Editing a minibinder against a Salmonella cytoplasmic protein

The target was a cytoplasmic protein from Salmonella, or possibly one domain of it: MLTNVKEIKAIDFFTTGISMVNDKDTAVLISELMLRFGKEVDESVAVVQSRCDEDEFKVYREAVGFIMDEMLIKIMNPLYEKHPEIKPKGLK

The starting design was a minibinder of 68 residues: DDNSEWAREAYKAFLLFLIESYEEALEETTDPEKRAVIERLLEQVEYQYYLFLEENGEEEEEEEEEEQ

Folding the sequences together gives this model.
Amino acid sequence: MLTNVKEIKAIDFFTTGISMVNDKDTAVLISELMLRFGKEVDESVAVVQSRCDEDEFKVYREAVGFIMDEMLIKIMNPLYEKHPEIKPKGLK
Amino acid sequence: DDNSEWAREAYKAFLLFLIESYEEALEETTDPEKRAVIERLLEQVEYQYYLFLEENGEEEEEEEEEEQ
């Protein structure tokens, strides 16, 4: 039964998300790491686009999109919820 | 302050990449249930992008919390 395994993981996720990184200086380091990873992975997508077949590019881009979305949902959003002051803002 | 120009541009690019990725996935996806999931994810990221653009000013800081 896959339901029991999912319930166990869901409980662990909620617990982890609630207690994500209380130390502000550490939260800054992790946020910058996530942003750097995103930038590097985005650059790799451009390389695949320029050097590989269209079908290969679309598969790679989709995979990267889901990975970055998980980084946003599981790490960045909880981090910014705990420390709203470190969230980047669209200032001119 | 933690809101450097580098971090703002990287976060903006992060969100825009997700939006473009989901919009293109919708162009290729015909399964209605899969489309509904992707549309929900896209809507959530678009809202985060909207907040990113609007978070600038004293009055908007208070409404930022209430828009959630």
């Amino acid at each position: 039964m896959l339901t029991n395994v999912k319930e166990i993981k869901a409980i662990d996720f909620f617990t982890t998300g609630i207690s994500m990184v209380n130390d502000k200086d550490t939260a800054v380091l992790i946020s910058e790491l996530m942003l750097r990873f995103g930038k590097e992975v985005d650059e790799s997508v451009a390389v695949v686009q320029s050097r590989c077949d269209e079908d290969e590019f679309k598969v790679y881009r989709e995979a990267v999109g889901f990975i970055m979305d998980e980084m946003l949902i599981k790490i960045m959003n909880p981090l910014y919820e705990k420390h709203p002051e470190i969230k980047p803002k669209g200032l001119k | 302050d933690d809101n450097s120009e580098w971090a703002r541009e990287a976060y903006k690019a992060f969100l825009l990449f997700l939006i473009e990725s989901y919009e293109e996935a919708l162009e290729e996806t015909t399964d209605p249930e899969k489309r509904a999931v992707i549309e929900r994810l896209l809507e959530q990221v678009e809202y985060q992008y909207y907040l990113f653009l609007e978070e600038n000013g004293e009055e908007e800081e208070e409404e930022e919390e209430e828009e959630q």

Every structure and outcome that follows was predicted by computer, and none was measured.

The first step, Asn3→Ile/Trp6→Asn/Ala10→Trp, was computed to weaken binding. The binder's Trp6 had rested against target Glu32, Leu35 and Arg36, whereas asparagine found no lasting partner. Ile3 gave up a hydrogen bond to the backbone of target Lys89. The new Trp10 reached the target's Leu35, Arg36 and Lys39, but apparently could not make up the difference. The starting design remained the incumbent, the best so far.

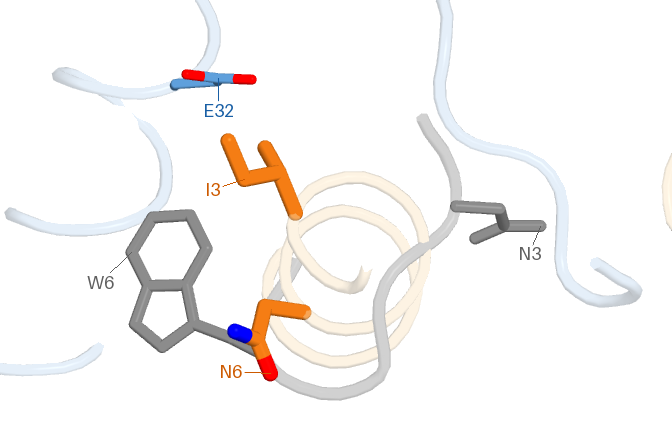
Asn3→Ile/Trp6→Asn near target Glu32, with old side chains in gray, new ones in orange and target residues in blue. Each close-up shows one of several predicted models, with close polar atoms joined by dashes; a bond that most other predictions lack is treated as absent in the text.

With Tyr11→Lys/Phe52→Tyr, the binder was predicted to bind far worse, and could not be placed reliably. Its Tyr11 had nestled among target Leu35, Met76, Tyr80, Lys87 and Pro88, and its Phe52 had lain along the target loop from Pro88 to Gly90. A charge in the largely nonpolar surroundings of position 11 seemed the likelier problem, though the edits were not separated.

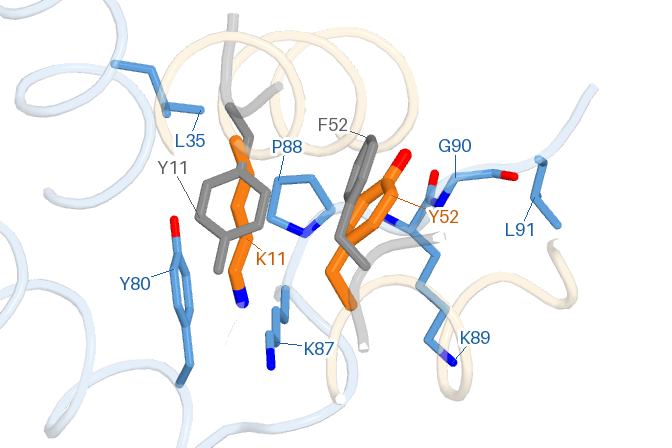
Tyr11→Lys/Phe52→Tyr laid onto the earlier pose, beside target Leu35, Tyr80 and Lys87 to Leu91.

When the binder took on Leu18→Gln/Glu55→Asp, its modelled engagement was impaired. Its Leu18 had touched target Gly65, Met68, Asp69 and Leu72. Glutamine kept Met68 and hydrogen-bonded to the Gly65 backbone, but let go of the rest, while the binder's Tyr22 lost target Phe66. Asp55 settled against target Lys89. The new hydrogen bond was plausibly a poor trade for nonpolar packing.

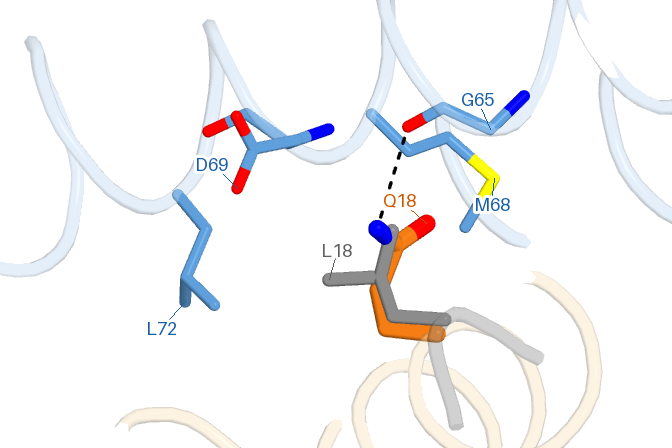
Leu18→Gln among target Gly65, Met68, Asp69 and Leu72.

The prediction for Trp6→Arg/Arg8→Tyr/Glu24→Phe was roughly affinity-neutral. Arg6 lost the tryptophan's contacts, while Tyr8 kept target Lys89 and added Gly90. Phe24 exchanged a salt bridge with target Arg61 for packing against both Phe57 and Arg61. Elsewhere, the binder's Ala7 and Asn56 met the target loop as its Phe52 lost hold there. Gains and losses may have cancelled, and the incumbent stayed.

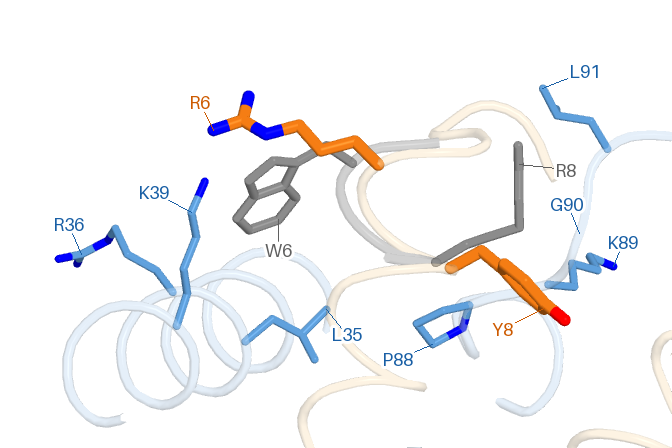
Arg8→Tyr/Trp6→Arg with target Leu35, Arg36, Lys89 and Gly90.

For Ser21→Ala/Tyr22→Phe/Gln48→Ile, the computation gave much weaker binding. The binder's Tyr22 had hydrogen-bonded to target Asp69 and its Gln48 to target Asn77, while Ser21 had only grazed the surface. Each edit removed a polar group, but with no trustworthy structure for the variant, the contacts could not say which removal mattered.

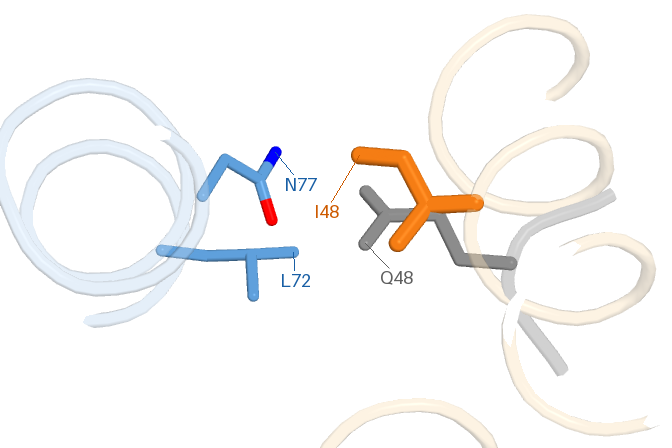
Gln48→Ile laid onto the earlier pose, near target Leu72 and Asn77.

As for Ser4→Ala/Tyr22→Phe, the binder ended up binding better in the prediction, and this design became the incumbent. Without its hydroxyl, Phe22 lost the hydrogen bond to target Asp69, yet still lay against Asp69 and Phe66 and now reached Gly65. Along the same binder helix, Phe17 gained target Asp42, Ser21 bonded to the backbone of target Arg61, and Ala25 met target Glu62. The binder's Gln48 did lose target Asn77. Since Ala4 only brushed target Lys92, closer seating around Phe22 was a reasonable, though unproven, explanation.

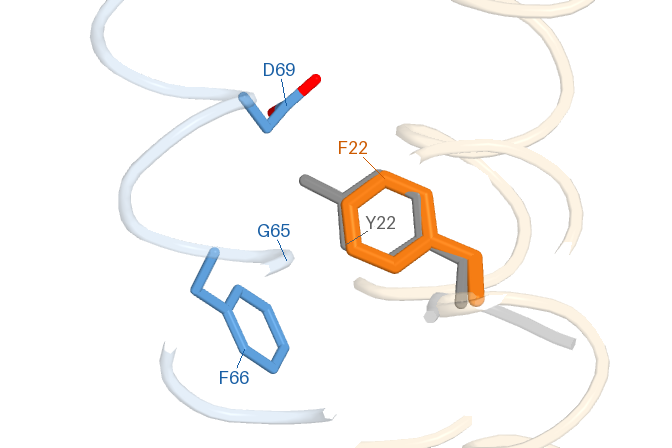
Tyr22→Phe against target Gly65, Phe66 and Asp69.

Once the binder carried Phe17→Tyr/Glu28→Ala/Glu46→Pro, its expected engagement was severely impaired, and no dependable pose emerged. Any of these could have contributed. Tyr17 added a hydroxyl to a ring that had sat against target Val45, Val64 and Met68, among others. Ala28 removed a salt bridge to target Lys58. Position 46 had no stable contact, but proline could have disrupted the binder's second helix.

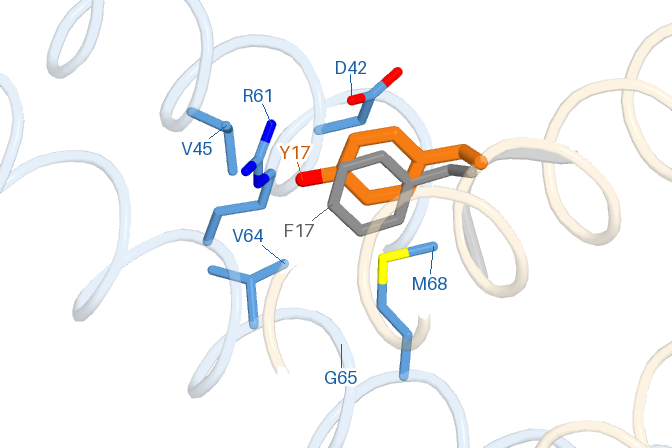
Phe17→Tyr laid onto the earlier pose, among target Asp42, Val45, Arg61, Val64 and Met68.

The step Asp1→Ser/Arg8→Tyr/Gln48→Asp was predicted to be affinity-enhancing, and all its edits were carried forward. Tyr8 lay against target Lys89 and Gly90, where arginine had touched Lys89 and Leu91. The binder's Gln48 had by then been bonding to target Lys87, and aspartate restored the hydrogen bond to target Asn77. Residue 1 stayed clear of the interface. Less positive charge near the target's lysine-rich loop may have helped, although Tyr8 had also appeared in a neutral step.

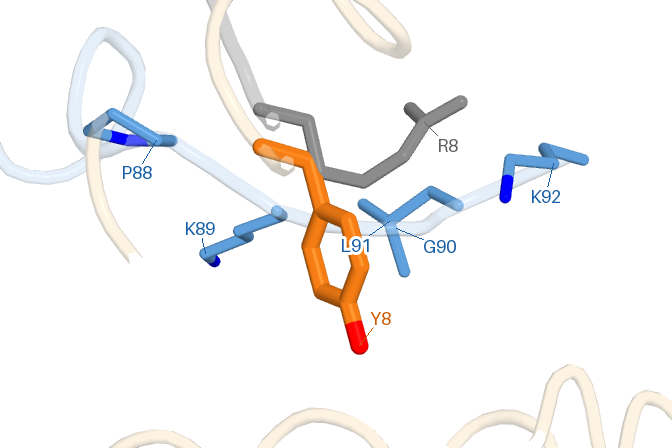
Arg8→Tyr beside the target stretch from Pro88 to Lys92.

Ala7→Phe/Phe14→Trp/Glu55→Trp gave far weaker computed binding, in a different pose. The binder's small Ala7 had touched target Pro88, but phenylalanine also spread over Leu35, Leu72 and Met76. Trp14 left the target's Gly38, Met71 and Met76 for the region around Asp42, Val45 and Val64, and Trp55 lost the salt bridge to target Lys87. The combined bulk probably no longer fitted the original arrangement.

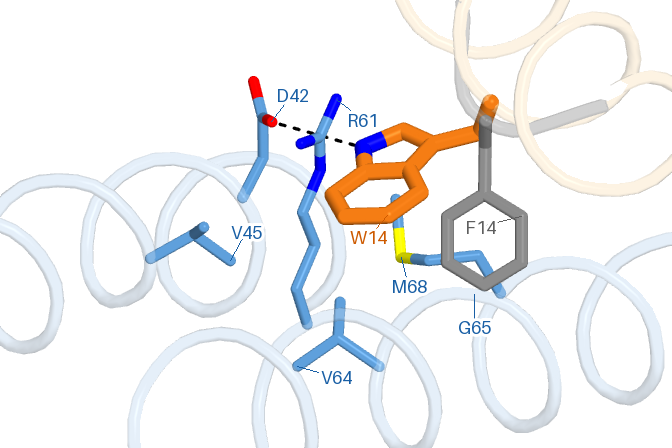
Phe14→Trp with target Asp42, Val45, Val64 and Met68, the old binder laid onto the new pose.

With Phe14→Trp/Glu24→Tyr/Leu41→Asn, the binder was expected to bind about as well as before, so the incumbent stood. Here Trp14 kept target Gly38, Met68, Met71 and Met76, added Met34, and hydrogen-bonded to the Met68 backbone. Flexible methionines could evidently accommodate the larger ring, which suggested that it had not caused the previous step's loss unaided. Meanwhile Tyr24 gave up the salt bridge to target Arg61, and Asn41 kept only a light touch on target Phe66.

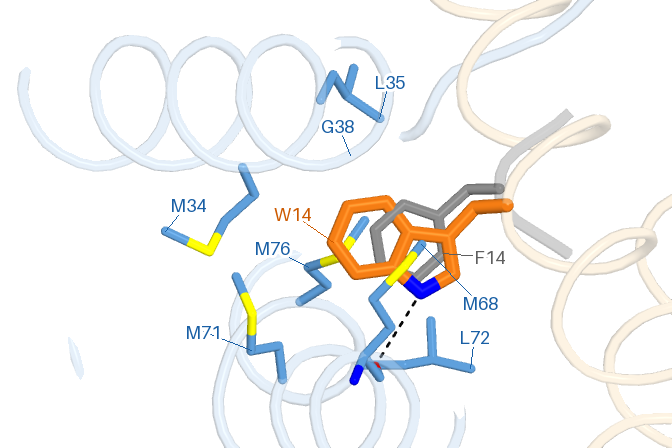
Phe14→Trp among target Met34, Gly38, Met68, Met71 and Met76.

When the binder took on Ala4→Asp/Val45→Trp, its predicted engagement suffered. Valine had scarcely reached the target, whereas Trp45 covered target Asp69, Leu72 and Ile73 and hydrogen-bonded to Asp69. But the binder's Leu15 lost target Leu72, its Leu41 lost Phe66, and its Asp48 lost Asn77. Position 4 merely skimmed target Lys89 either way. The large ring seemed to have made its contacts at its neighbours' expense.

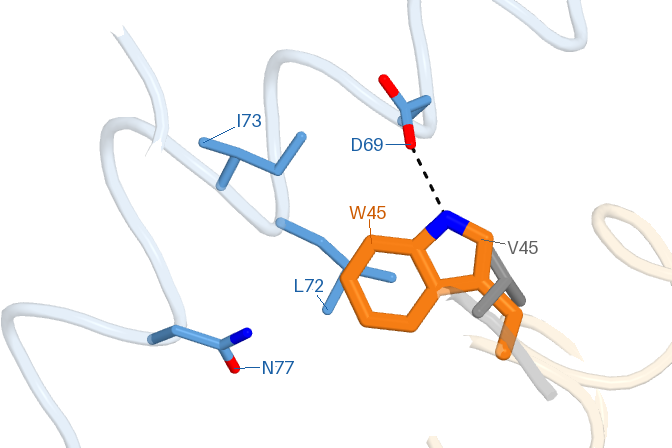
Val45→Trp near target Asp69, Leu72, Ile73 and Asn77.

The prediction for Asn3→Val/Ile38→Asn/Glu55→Asp was affinity-reducing. Val3 could not keep the incumbent's hydrogen bond to target Glu32, polar Asn38 largely withdrew from target Phe66, and Asp55, with the same charge on a shorter side chain, lost the salt bridge to target Lys87. The binder's Ser21, Phe22 and Ala25 shed contacts too, so the cost may have been spread widely.

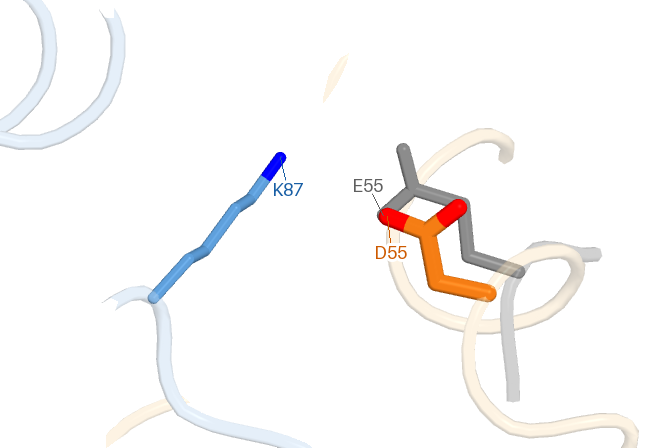
Glu55→Asp beside target Lys87.

For Ala10→Lys/Gln44→Leu/Glu60→Arg, computed binding was much weaker, and the binder's placement was uncertain. Its Ala10 had sat against target Leu35, while Gln44 had hardly touched the target and Glu60 had no regular partner. Lysine at position 10 would have brought length and positive charge close to target Leu35 and Lys39, a possible cause that was not tested alone.

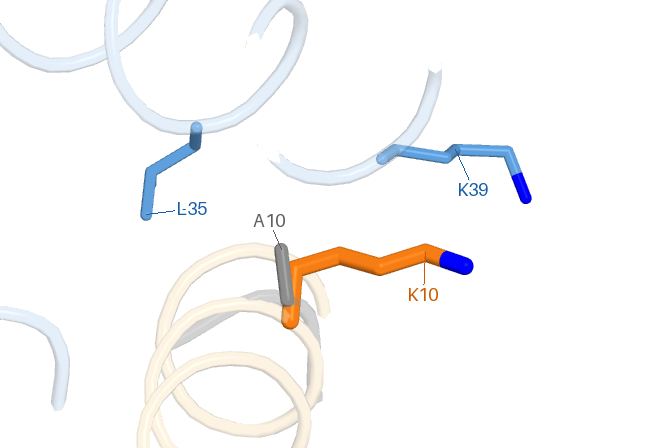
Ala10→Lys laid onto the earlier pose, near target Leu35 and Lys39.

As for Glu43→Gln/Asp48→Gln, modelled binding ended up about where it had been, and the edits were not kept. Position 43 stayed out of the interface. Gln48 preserved the hydrogen bond to target Asn77 and also leaned on Leu72. A negative charge at binder position 48 therefore looked dispensable when a neutral amide could reach the same partner.

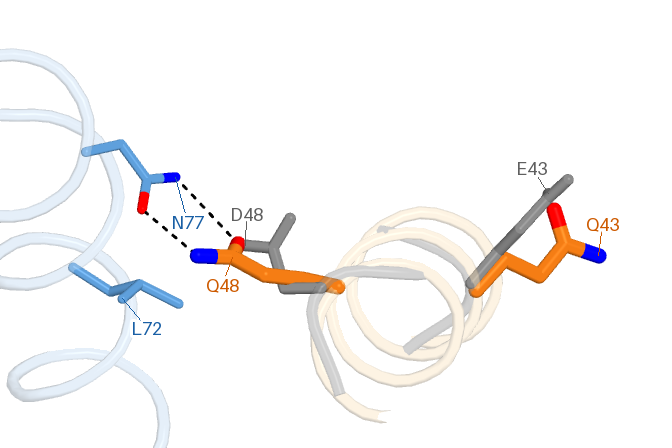
Asp48→Gln/Glu43→Gln with target Leu72 and Asn77.

Given Tyr11→Ile/Gln44→Ala/Asp48→Phe, the binder's engagement was predicted to be badly impaired, with no convincing pose. Isoleucine probably could not span the site that the binder's Tyr11 had filled, from target Leu35 and Met76 to Tyr80 and Pro88. Nor could the Phe48 side chain hydrogen-bond to target Asn77. Either loss might have been enough.

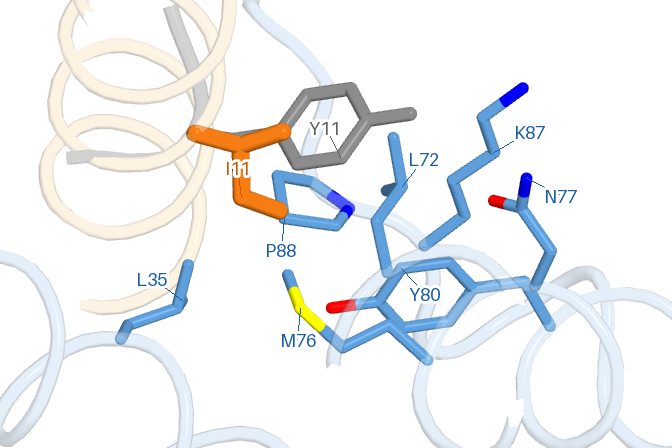
Tyr11→Ile laid onto the earlier pose, among target Leu35, Met76, Tyr80 and Pro88.

Phe14→Leu/Phe17→Arg/Phe52→Leu was modelled as about affinity-neutral, leaving the incumbent in place. Leu14 held target Met68 and Met76 but lost Gly38 and Met71. Arg17 left the target's Val45, Val64 and Met68 and formed a salt bridge with Asp42, which perhaps compensated. Position 52 was by now marginal with either side chain. None of these binder rings was indispensable, at least in this combination.

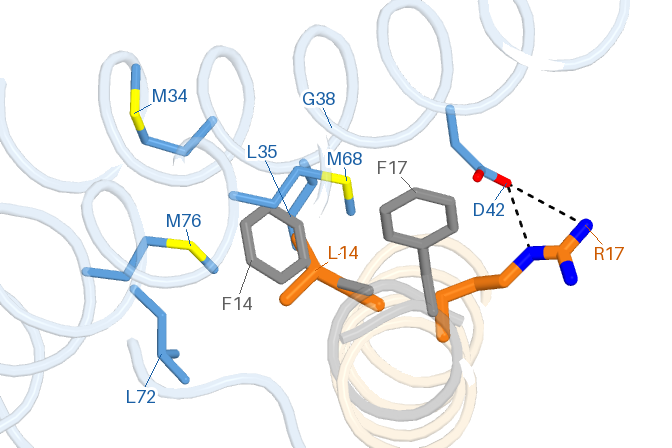
Phe14→Leu/Phe17→Arg with target Gly38, Asp42, Met68 and Met76.

The computation for Ala25→Arg/Glu28→Lys/Lys34→Met gave far weaker binding and a shifted pose. In the incumbent, binder Glu28 had paired with target Lys58, and binder Lys34 with target Glu62. Now Lys28 took Glu62, and Met34 made no lasting contact. Where Ala25 had fitted against target Glu62, arginine stretched to Gly65, Phe66 and Asp69. The binder's Leu18, Ser21 and Phe22 all lost contacts, as though the rearranged charges had pulled the helix out of register.

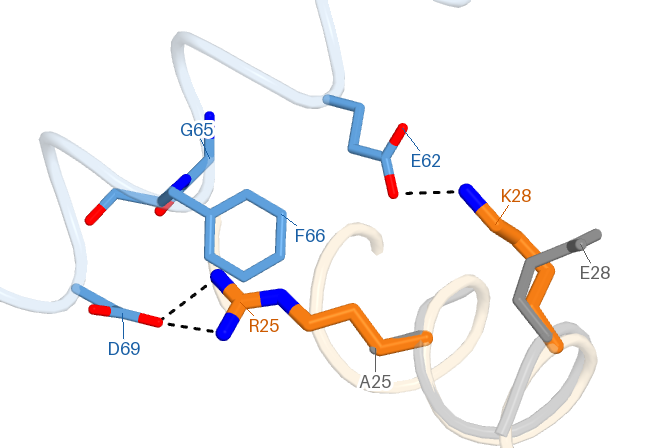
Ala25→Arg/Glu28→Lys with target Glu62, Gly65, Phe66 and Asp69.

With Glu24→Tyr/Asp48→Val, the binder was expected to bind far worse, and its position could not be settled. The edits removed a salt bridge to target Arg61 and a hydrogen bond to target Asn77. Because Tyr24 had been tolerated earlier, suspicion fell on Val48. Isoleucine and phenylalanine at that binder position had also accompanied large losses, suggesting that the site needed a polar partner.

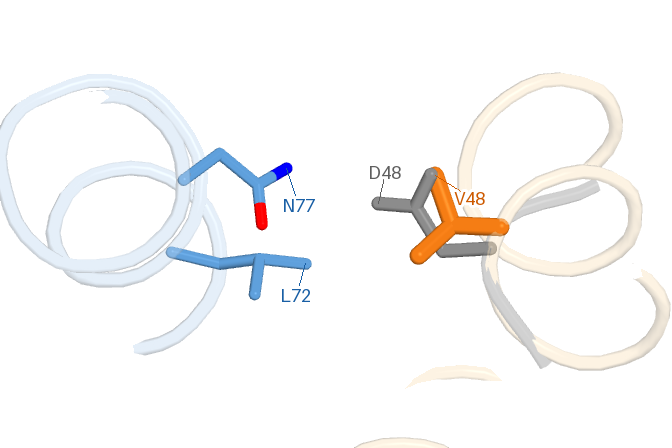
Asp48→Val laid onto the earlier pose, near target Leu72 and Asn77.

When the binder took on Asp2→Thr/Leu18→Ile/Glu54→Arg, its predicted engagement was enhanced, and it became the incumbent. Ile18 kept target Met68, Asp69 and Leu72 and dropped Gly65, remaining nonpolar where glutamine had not. Binder positions 2 and 54 had no persistent contact before or after. The contacts did not explain this gain.

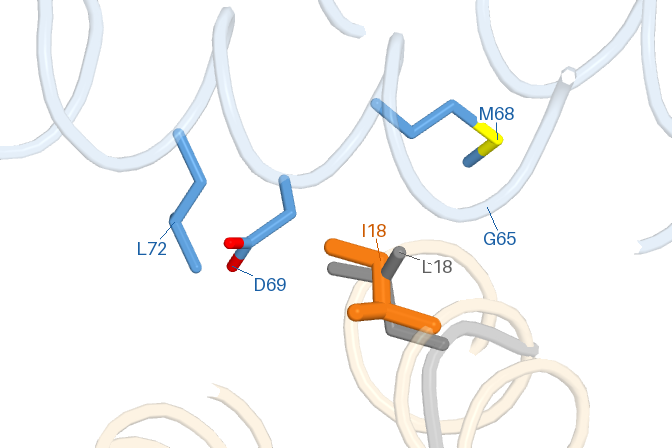
Leu18→Ile among target Gly65, Met68, Asp69 and Leu72.

That design was the best overall, and was predicted to bind far better than the start: STNAEWAYEAYKAFLLFIIESFEEALEETTDPEKRAVIERLLEQVEYDYYLFLRENGEEEEEEEEEEQ

It carried Asp1→Ser/Asp2→Thr/Ser4→Ala/Arg8→Tyr/Leu18→Ile/Tyr22→Phe/Gln48→Asp/Glu54→Arg, and its interface was modelled with confidence.

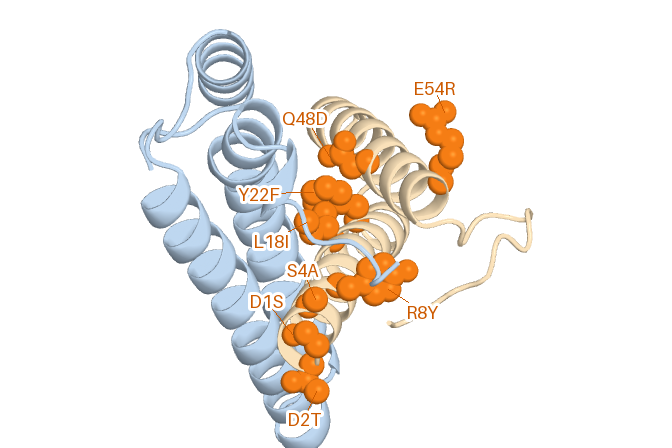
The whole final complex, with the target in pale blue, the binder in pale orange and side chains that differ from the start as orange spheres.

So what did this target want? The edits always came in groups, so the lessons for single positions were inferences. The predictions favored a largely nonpolar face on the binder's first helix: Tyr11 between target Leu35, Met76, Tyr80 and Pro88, a hydrophobic residue of adaptable size at 14 among the target's methionines, leucine or isoleucine at 18 against target Met68 and Leu72, and phenylalanine at 22 over target Gly65 and Phe66. Binder position 17 accepted phenylalanine or an arginine paired with target Asp42, and tyrosine at 8 suited the target loop.

Around that face, they favored small binder residues at 7, 10 and 25, nonpolar packing from Ile38 onto target Phe66, and aspartate or glutamine at 48, within reach of target Asn77. They also favored salt bridges from binder Glu28, Lys34 and Glu55 to target Lys58, Glu62 and Lys87 respectively, while the one from binder Glu24 appeared expendable. They disfavored designs that replaced the binder's Tyr11, made position 48 hydrophobic, put bulk at the small positions or at 45, placed proline in the second helix, or disturbed those favored charge pairs.